Target, a helix-turn-helix domain-containing protein from Actinomycetota: MDEKVAKTPRPHMLDVDEVAELLRIKKGSAYEVIRKINAEQEARGRVVIRGRVRSDVFDALYFPEVD

Starting binder, a nanobody, numbered sequentially rather than by an antibody scheme: QVQLVESGGGLVQAGGSLRLSCAASGRISDNYIIGWFRQAPGKEREIVGAISWSGNSRYYADSVRGRVTISRDYAQNTVYLQMNSLKPEDTAVYYCAARRIRYDEDSGDLDIESYWGQGTQVTVSS

Co-folded model of the target and the binder:
């Protein structure tokens, strides 16, 4: 996994293949994970892109202590 | 299964720098994300920062933003926390944690598996 150096960052958008690989799950399941994350984001008033999730939003799943 | 050993703590003067190391052993793989936490006496454990696999991103708590850098050495299976401009308020036991997310296809639940090191003491004197 390559380390990203972000000096002037734009959020990287993870696609379904990237999510599937990161979670070690099937592609169909990765679509469901993205849909659930995006539903939560939409419930918080945030704009989402179908089939994609911002990398910072996805990474937040690993560290719920971050407020 | 995953074992983590923190090192590099010690006594340092305010304004100084320190680099902590988190060496991972066991069955760690490329699907674990490593984060750093700290706990001062009488306080709750708080996140310091994390480095992720998904976007190769680094995340830092507001209290340390601009003063810390997280890096990873894949060959040595080690994550580093470089801390600069240290303040007495940074005095704490620092822990690393390795985390993996599992997805239950039947329930649709995401679960976090967490593995913690034993901690390394950082003391910042004025």
């Amino acid at each position: 996994m390559d380390e990203k150096v972000a000096k002037t960052p734009r959020p990287h958008m993870l696609d379904v293949d990237e999510v599937a690989e990161l979670l070690r799950i099937k592609k169909g399941s990765a679509y469901e994970v993205i849909r659930k994350i995006n539903a939560e984001q939409e419930a918080r008033g945030r704009v989402v892109i179908r089939g994609r999730v911002r990398s910072d939003v996805f990474d937040a799943l690993y560290f719920p202590e971050v407020d | 299964q995953v074992q983590l050993v923190e090192s590099g703590g010690g006594l340092v003067q305010a304004g100084g720098s320190l680099r902590l190391s988190c060496a991972a052993s066991g069955r760690i793989s490329d699907n674990y994300i490593i984060g750093w936490f700290r706990q001062a006496p009488g306080k709750e454990r708080e996140i310091v920062g994390a480095i992720s696999w998904s976007g190769n991103s680094r995340y830092y708590a507001d209290s340390v933003r601009g003063r810390v850098t997280i890096s990873r050495d894949y060959a040595q299976n080690t994550v580093y926390l470089q801390m600069n401009s240290l303040k007495p308020e940074d005095t704490a036991v620092y822990y690393c944690a390795a985390r993996r997310i599992r997805y239950d296809e039947d329930s649709g639940d995401l679960d976090i598996e967490s593995y913690w090191g034993q901690g390394t003491q950082v003391t910042v004197s004025s």

The target's site is largely helical and combines a hydrophobic patch (Leu23, Ile25, Val33, Leu61, Tyr62, Phe63) with charged neighbours such as Arg24, Asp59 and Glu65. Every structure and binding outcome here is computed, not measured.

Q: How does I33G+S52I+S57R rate: affinity-enhancing, affinity-reducing or neutral?

A: Affinity-enhancing, by prediction. In the binder's CDR2, Ser52 and Ser57 only graze the target. Ile52 now lies against target Asp59, Tyr62 and Phe63, while Arg57 forms a salt bridge with Asp59 and a hydrogen bond to Ser55. Gly33 in CDR1 gives up most of isoleucine's contact with the two aromatic rings, and the binder resettles. Added hydrophobic contact and charge pairing plausibly outweigh that loss. All three mutations are carried forward as the best design so far.

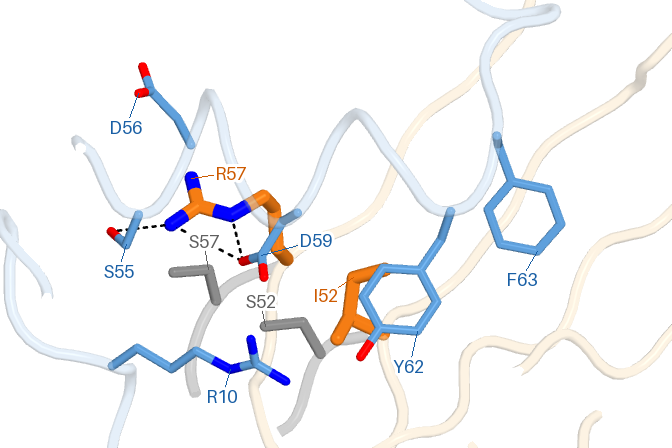
S57R and S52I near target Ser55, Asp59, Tyr62 and Phe63, with old side chains gray, new ones orange and target residues blue. Throughout, dashed lines are the polar contacts of just the one model drawn; the text follows the consensus of the predictions, so the two can differ.

Q: Is D30E+G35W+W53E worse at binding than the best design so far?

A: Yes, it is predicted to be far worse, and is dropped. The binder's Trp35 reaches target Tyr62 and Phe63, where glycine hardly touched Phe63. But the binder moves, and its framework Phe37 loses target Phe63 and Glu65, suggesting that the big ring crowds the interface. Neither new glutamate holds a contact, and position 30 loses its backbone hydrogen bond to target Arg10.

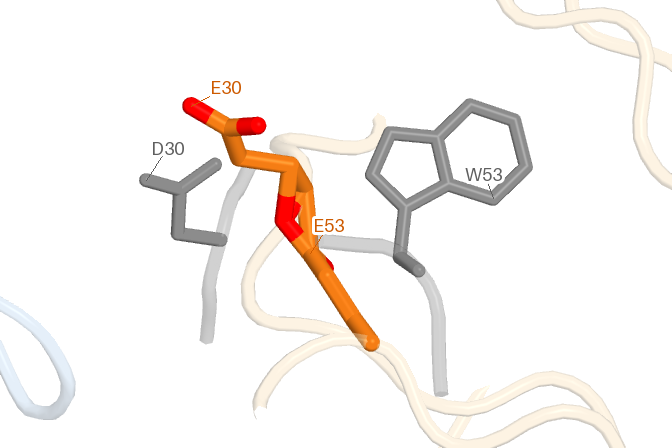
D30E and W53E, with the old binder laid onto the new pose and no target residue close enough to draw.

Q: Would R99L+Y103W bind less well than the best design so far?

A: Yes, far less well in the prediction, which finds no reliable placement, so it is set aside. In the binder's CDR3, Arg99 lies against target Tyr62 and Phe63, hydrogen-bonds to the Tyr62 backbone and pairs with Glu65. Leucine can supply neither polar interaction. Tryptophan may also be too large where binder Tyr103 meets target Ile25, Ser29 and Val33.

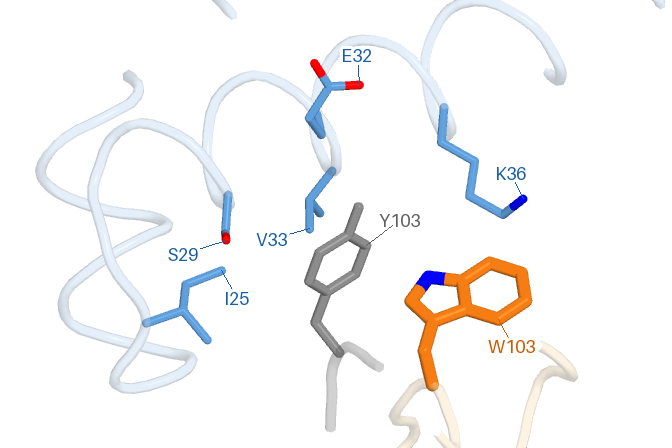
Y103W laid onto the earlier design's pose, near target Ile25, Ser29, Glu32, Val33 and Lys36.

Q: Does S54E+Y103K disrupt association with the target?

A: Yes, modelled association is badly disrupted, and neither mutation is kept. The binder's Lys103 gains a salt bridge with target Glu32 but loses tyrosine's contact with Ile25. Binder Glu54 forfeits serine's hydrogen bond to target Arg10, despite its complementary charge. With the binder repositioned, the new ion pair apparently cannot repay these losses.

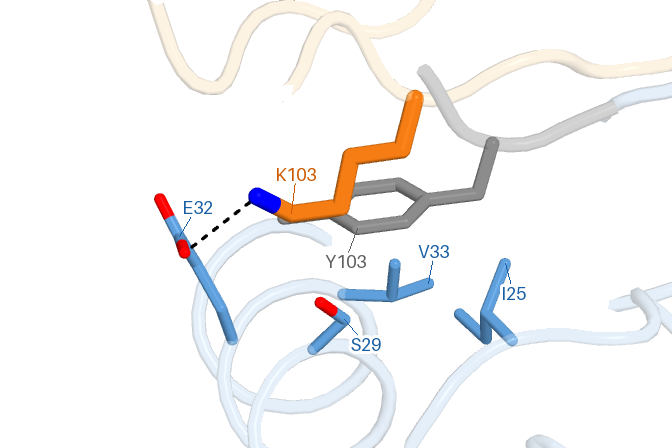
Y103K beside target Ile25, Ser29, Glu32 and Val33.

Q: Is I34V+S54G+Y103T affinity-enhancing, affinity-reducing or neutral?

A: Affinity-reducing, as computed, so it is discarded. The binder's Val34 skims target Phe63 just as isoleucine did, and Gly54 still bonds to target Arg10, now through its backbone. The clearest change is at binder 103, where threonine keeps target Ile25 but loses Ser29 and Val33. It is probably too short to span that surface.

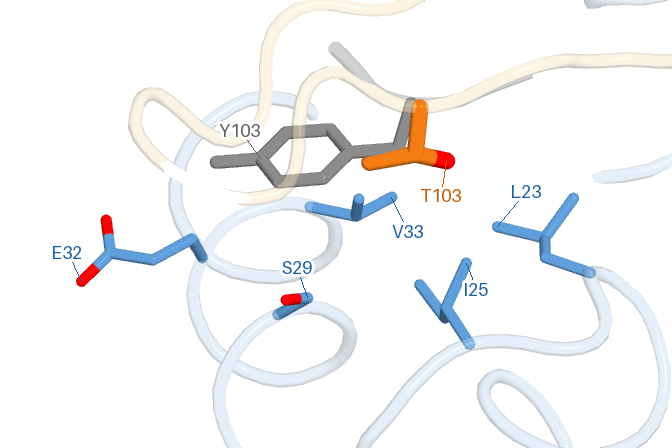
Y103T near target Leu23, Ile25, Ser29 and Val33.

Q: Is N31D+R99Y+Y103T+I112H a worse binder than the best design so far?

A: Yes, far worse by prediction, with no dependable binding position, and it goes no further. Tyrosine at binder 99 cannot replace arginine's salt bridge to target Glu65, and Thr103 again removes a broad ring. Binder Asn31, whose backbone bonds to target Tyr62, becomes charged, while Ile112, against target Pro64, becomes more polar. Any of these could contribute.

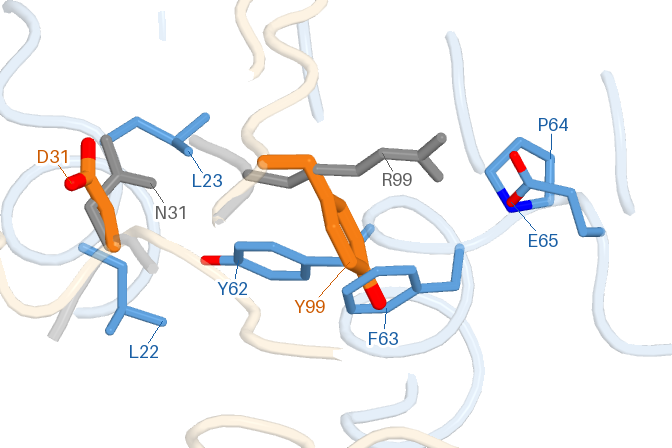
R99Y and N31D laid onto the earlier design's pose, near target Leu23, Tyr62, Phe63 and Glu65.

Q: Would I34Y+A50W+I52T+Y103M bind the target less well?

A: Yes, it is expected to bind far less well, finds no convincing pose and is rejected. The binder's Ala50 already touches target Phe63, so tryptophan probably lacks room, and Tyr34 adds bulk nearby. Binder Thr52 offers target Tyr62 and Phe63 less hydrophobic surface than isoleucine, while Met103 replaces the ring on target Ile25 and Val33 with a flexible chain.

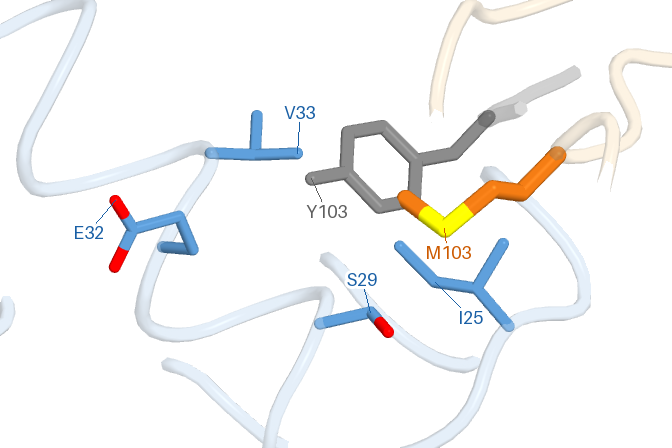
Y103M beside target Ile25, Ser29, Glu32 and Val33.

Q: Does S29P+G35V disrupt the binder's hold on the target?

A: Yes, the predicted hold weakens, so the pair is left behind. The binder's Pro29 loses serine's faint contact with target Arg24. Val35 presses against target Phe63, but the binder shifts, separating its Phe37 from Phe63 and its Ile47 from Glu65. Trp35 came with the same losses, suggesting that a side chain here displaces useful framework contacts.

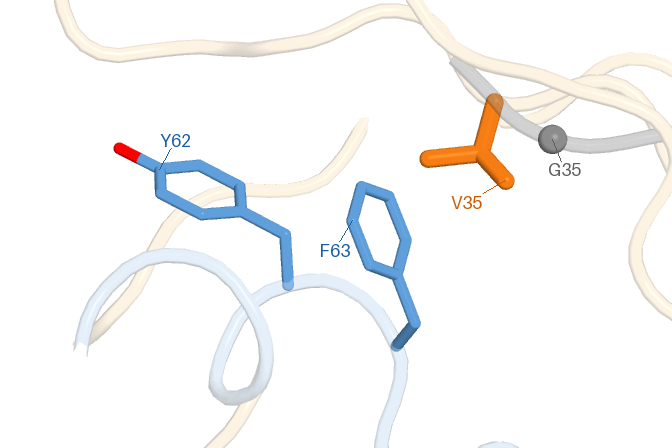
G35V next to target Tyr62 and Phe63.

Q: Where does Y103F+L110W fall: affinity-enhancing, affinity-reducing or neutral?

A: Affinity-reducing in the model, and it is not kept. The binder's Phe103 retains tyrosine's contacts and adds target Glu32, though it has no hydroxyl for hydrogen bonding. Binder Trp110 reaches target Leu61 but abandons Val33, which leucine covered. Elsewhere, hydrogen bonds to target Arg10 and Ser55 vanish as a salt bridge to Arg24 appears. These mixed changes leave the cause unclear.

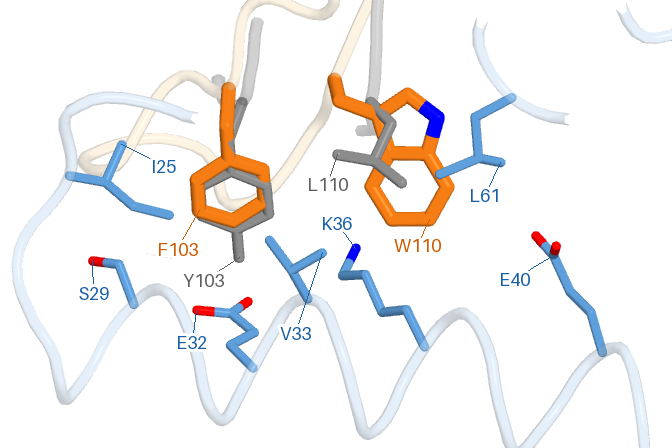
Y103F and L110W among target Ile25, Glu32, Val33, Lys36 and Leu61.

Q: Is S29N+D30L+R99P worse at binding than the best design so far?

A: Yes, it is computed to be far worse, cannot be placed with confidence and is dropped. Proline at binder 99 removes arginine's bonds to target Tyr62 and Glu65 and constrains the CDR3 backbone. That seems likelier to matter than the CDR1 mutations, since binder Ser29 only brushes target Arg24 and Asp30 bonds to Arg10 through its backbone.

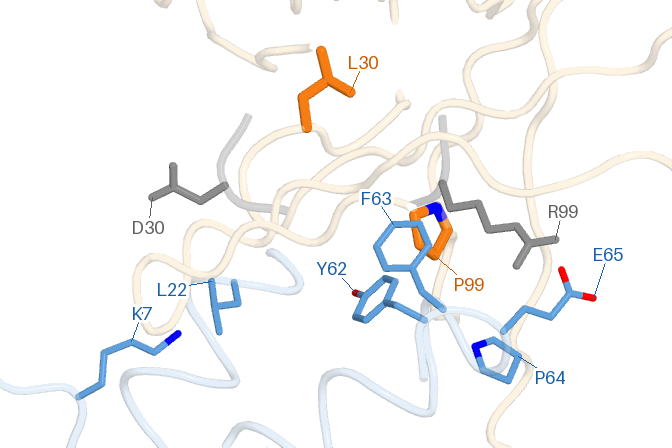
R99P and D30L near target Leu22, Tyr62, Phe63 and Glu65.

Q: Would N31K+S54T+G55N+Y59I bind less well than the best design so far?

A: Yes, less well by prediction, so it is passed over. The binder's Lys31 loses asparagine's backbone hydrogen bond to target Tyr62, and Thr54 swaps a bond to target Arg10 for contact with Leu22. Binder Ile59 keeps target Val66 but lacks tyrosine's bond to the Ala60 backbone. A new hydrogen bond from binder Asn55 to target Asp59 seems too little compensation.

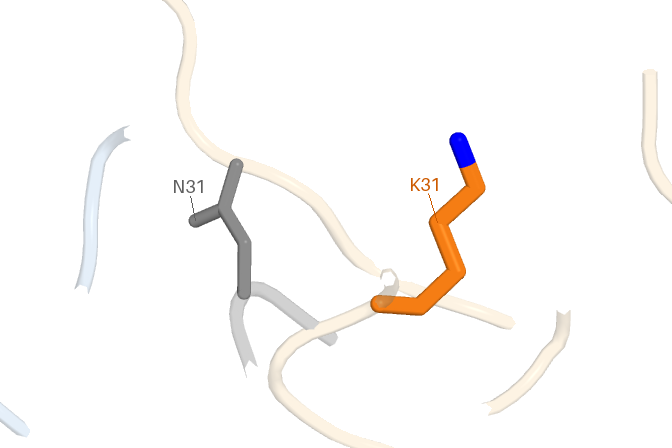
N31K, with the old binder laid onto the new pose and no target residue near enough to show.

Q: Does G33W+I34L+Y59V+I101W disrupt association?

A: Yes, severely in the prediction, which yields no trustworthy complex, and none of it is retained. The binder's Ile101 nestles among target Leu23, Leu61 and Tyr62, and Gly33 lies near Tyr62 and Phe63. Tryptophans may overfill both spaces. Binder Val59 also lacks the hydroxyl for a hydrogen bond, while Leu34 is a mild change at a marginal contact.

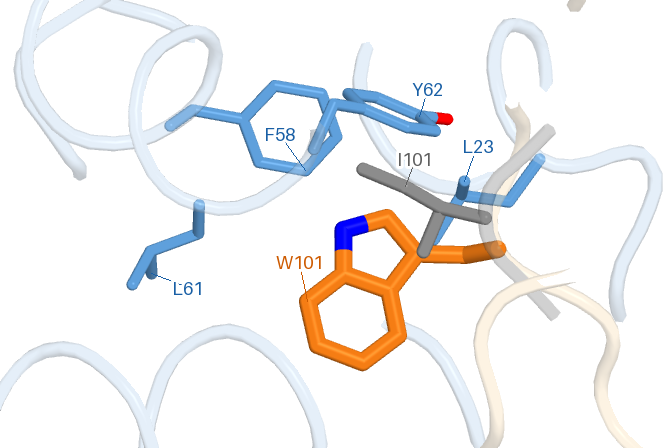
I101W among target Leu23, Phe58, Leu61 and Tyr62.

Q: Is D30S+I101L affinity-enhancing, affinity-reducing or neutral?

A: About neutral, as predicted, so the best design so far stands. The binder's Leu101 keeps target Leu23, Leu61 and Tyr62 and adds Phe58, suggesting that this pocket accepts another aliphatic side chain of the same size. Binder Ser30 loses the backbone bond to target Arg10 and only skims Leu22.

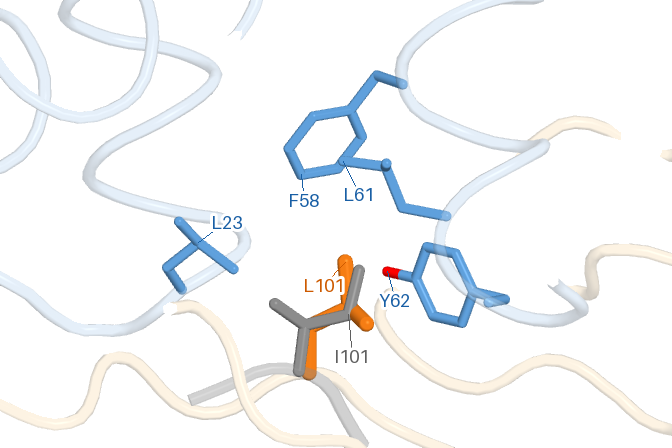
I101L among target Leu23, Phe58, Leu61 and Tyr62.

Q: Is D30S+R58T+I101V+L110F worse at binding than the best design so far?

A: No, it is predicted to be better, and all four mutations are carried forward. The binder's Phe110 keeps target Val33 and adds Leu61, spanning residues that leucine and tryptophan each reached only singly. The smaller Val101 preserves isoleucine's contacts. Binder Ser30 now bonds to the backbone of target Glu21 instead of Arg10, and position 58 makes no lasting contact before or after. Fuller hydrophobic coverage is a plausible cause, though no mutation is isolated.

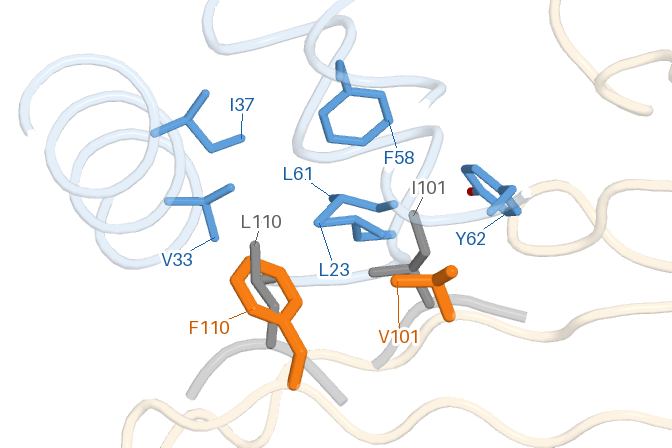
I101V and L110F near target Leu23, Val33, Leu61 and Tyr62.

Q: Would N31A+Y32D+G35D+I52T bind less well than the best design so far?

A: Yes, far less well as modelled, with no credible pose, so it is discarded. The binder's Tyr32 and Gly35 lie at the edges of target Tyr62 and Phe63 respectively, where aspartates could be costly to shield from water. Binder Thr52 trims the isoleucine resting on target Asp59 and Tyr62, and Ala31 shortens a residue with only light contacts.

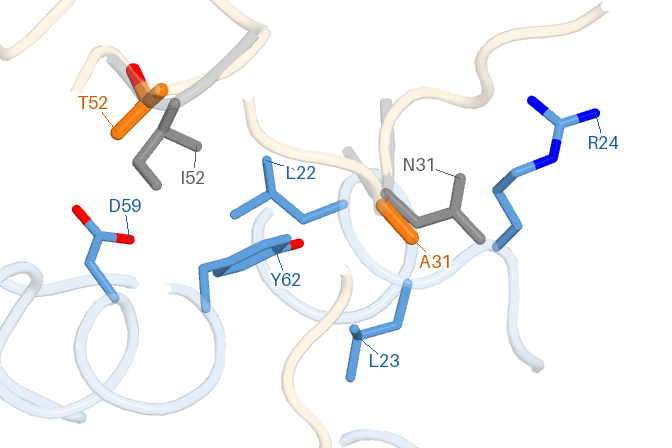
N31A and I52T laid onto the earlier design's pose, near target Leu23, Arg24, Asp59 and Tyr62.

Q: Does I34T+D109E disrupt association with the target?

A: No, predicted association improves, and both mutations are kept. The binder's Thr34 grazes target Phe63 as isoleucine did. Glu109, longer than the aspartate that held no contact, just reaches target Lys36. Charge attraction may help, but such faint contacts do not really explain the gain.

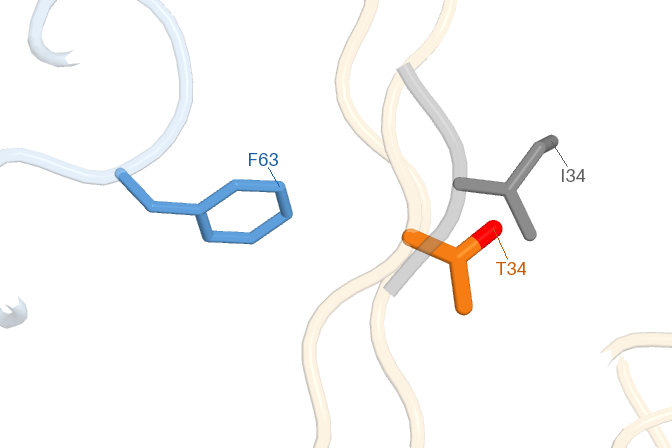
I34T near target Phe63.

The best design overall comes from this step and carries D30S+I33G+I34T+S52I+S57R+R58T+I101V+D109E+L110F. It is predicted to bind far better than the start, with a confidently modelled interface.

Final sequence: QVQLVESGGGLVQAGGSLRLSCAASGRISSNYGTGWFRQAPGKEREIVGAIIWSGNRTYYADSVRGRVTISRDYAQNTVYLQMNSLKPEDTAVYYCAARRVRYDEDSGEFDIESYWGQGTQVTVSS

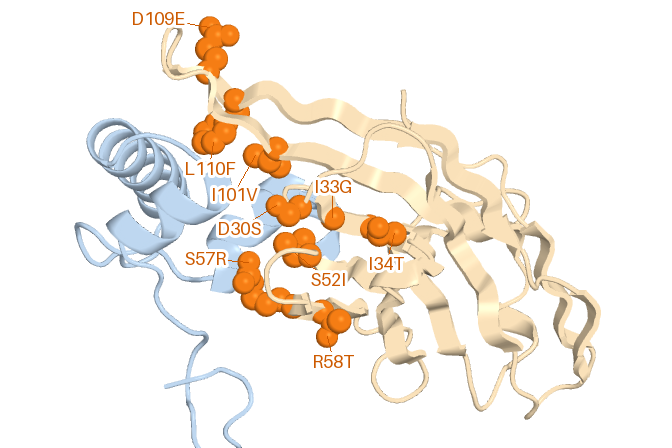
The whole final complex, with the target pale blue, the binder pale orange and side chains that differ from the start as orange spheres.

The predictions favor close hydrophobic coverage of target Tyr62 and Phe63, with the binder's Phe37, Ile47, Ala50 and Ile52 all meeting Phe63. They favor a modest aliphatic side chain at binder 101, against target Leu23, Leu61 and Tyr62, and phenylalanine at 110, across Val33 and Leu61.

Around this core they favor matched polar partners. Binder Arg57 and Tyr59 engage target Asp59, and binder Arg99 engages Glu65 and the Tyr62 backbone. Binder Tyr103 covers target Ile25 and Val33 and, in the final model, hydrogen-bonds to Glu32 and Lys36, while binder Glu105 bonds to target Ser29.

The predictions argue against replacing binder Arg99 or Tyr103, adding a side chain at Gly35, or putting tryptophan at 33, 50 or 101. Every variant that does so fares worse, although each carries other mutations, so the individual causes remain inferences.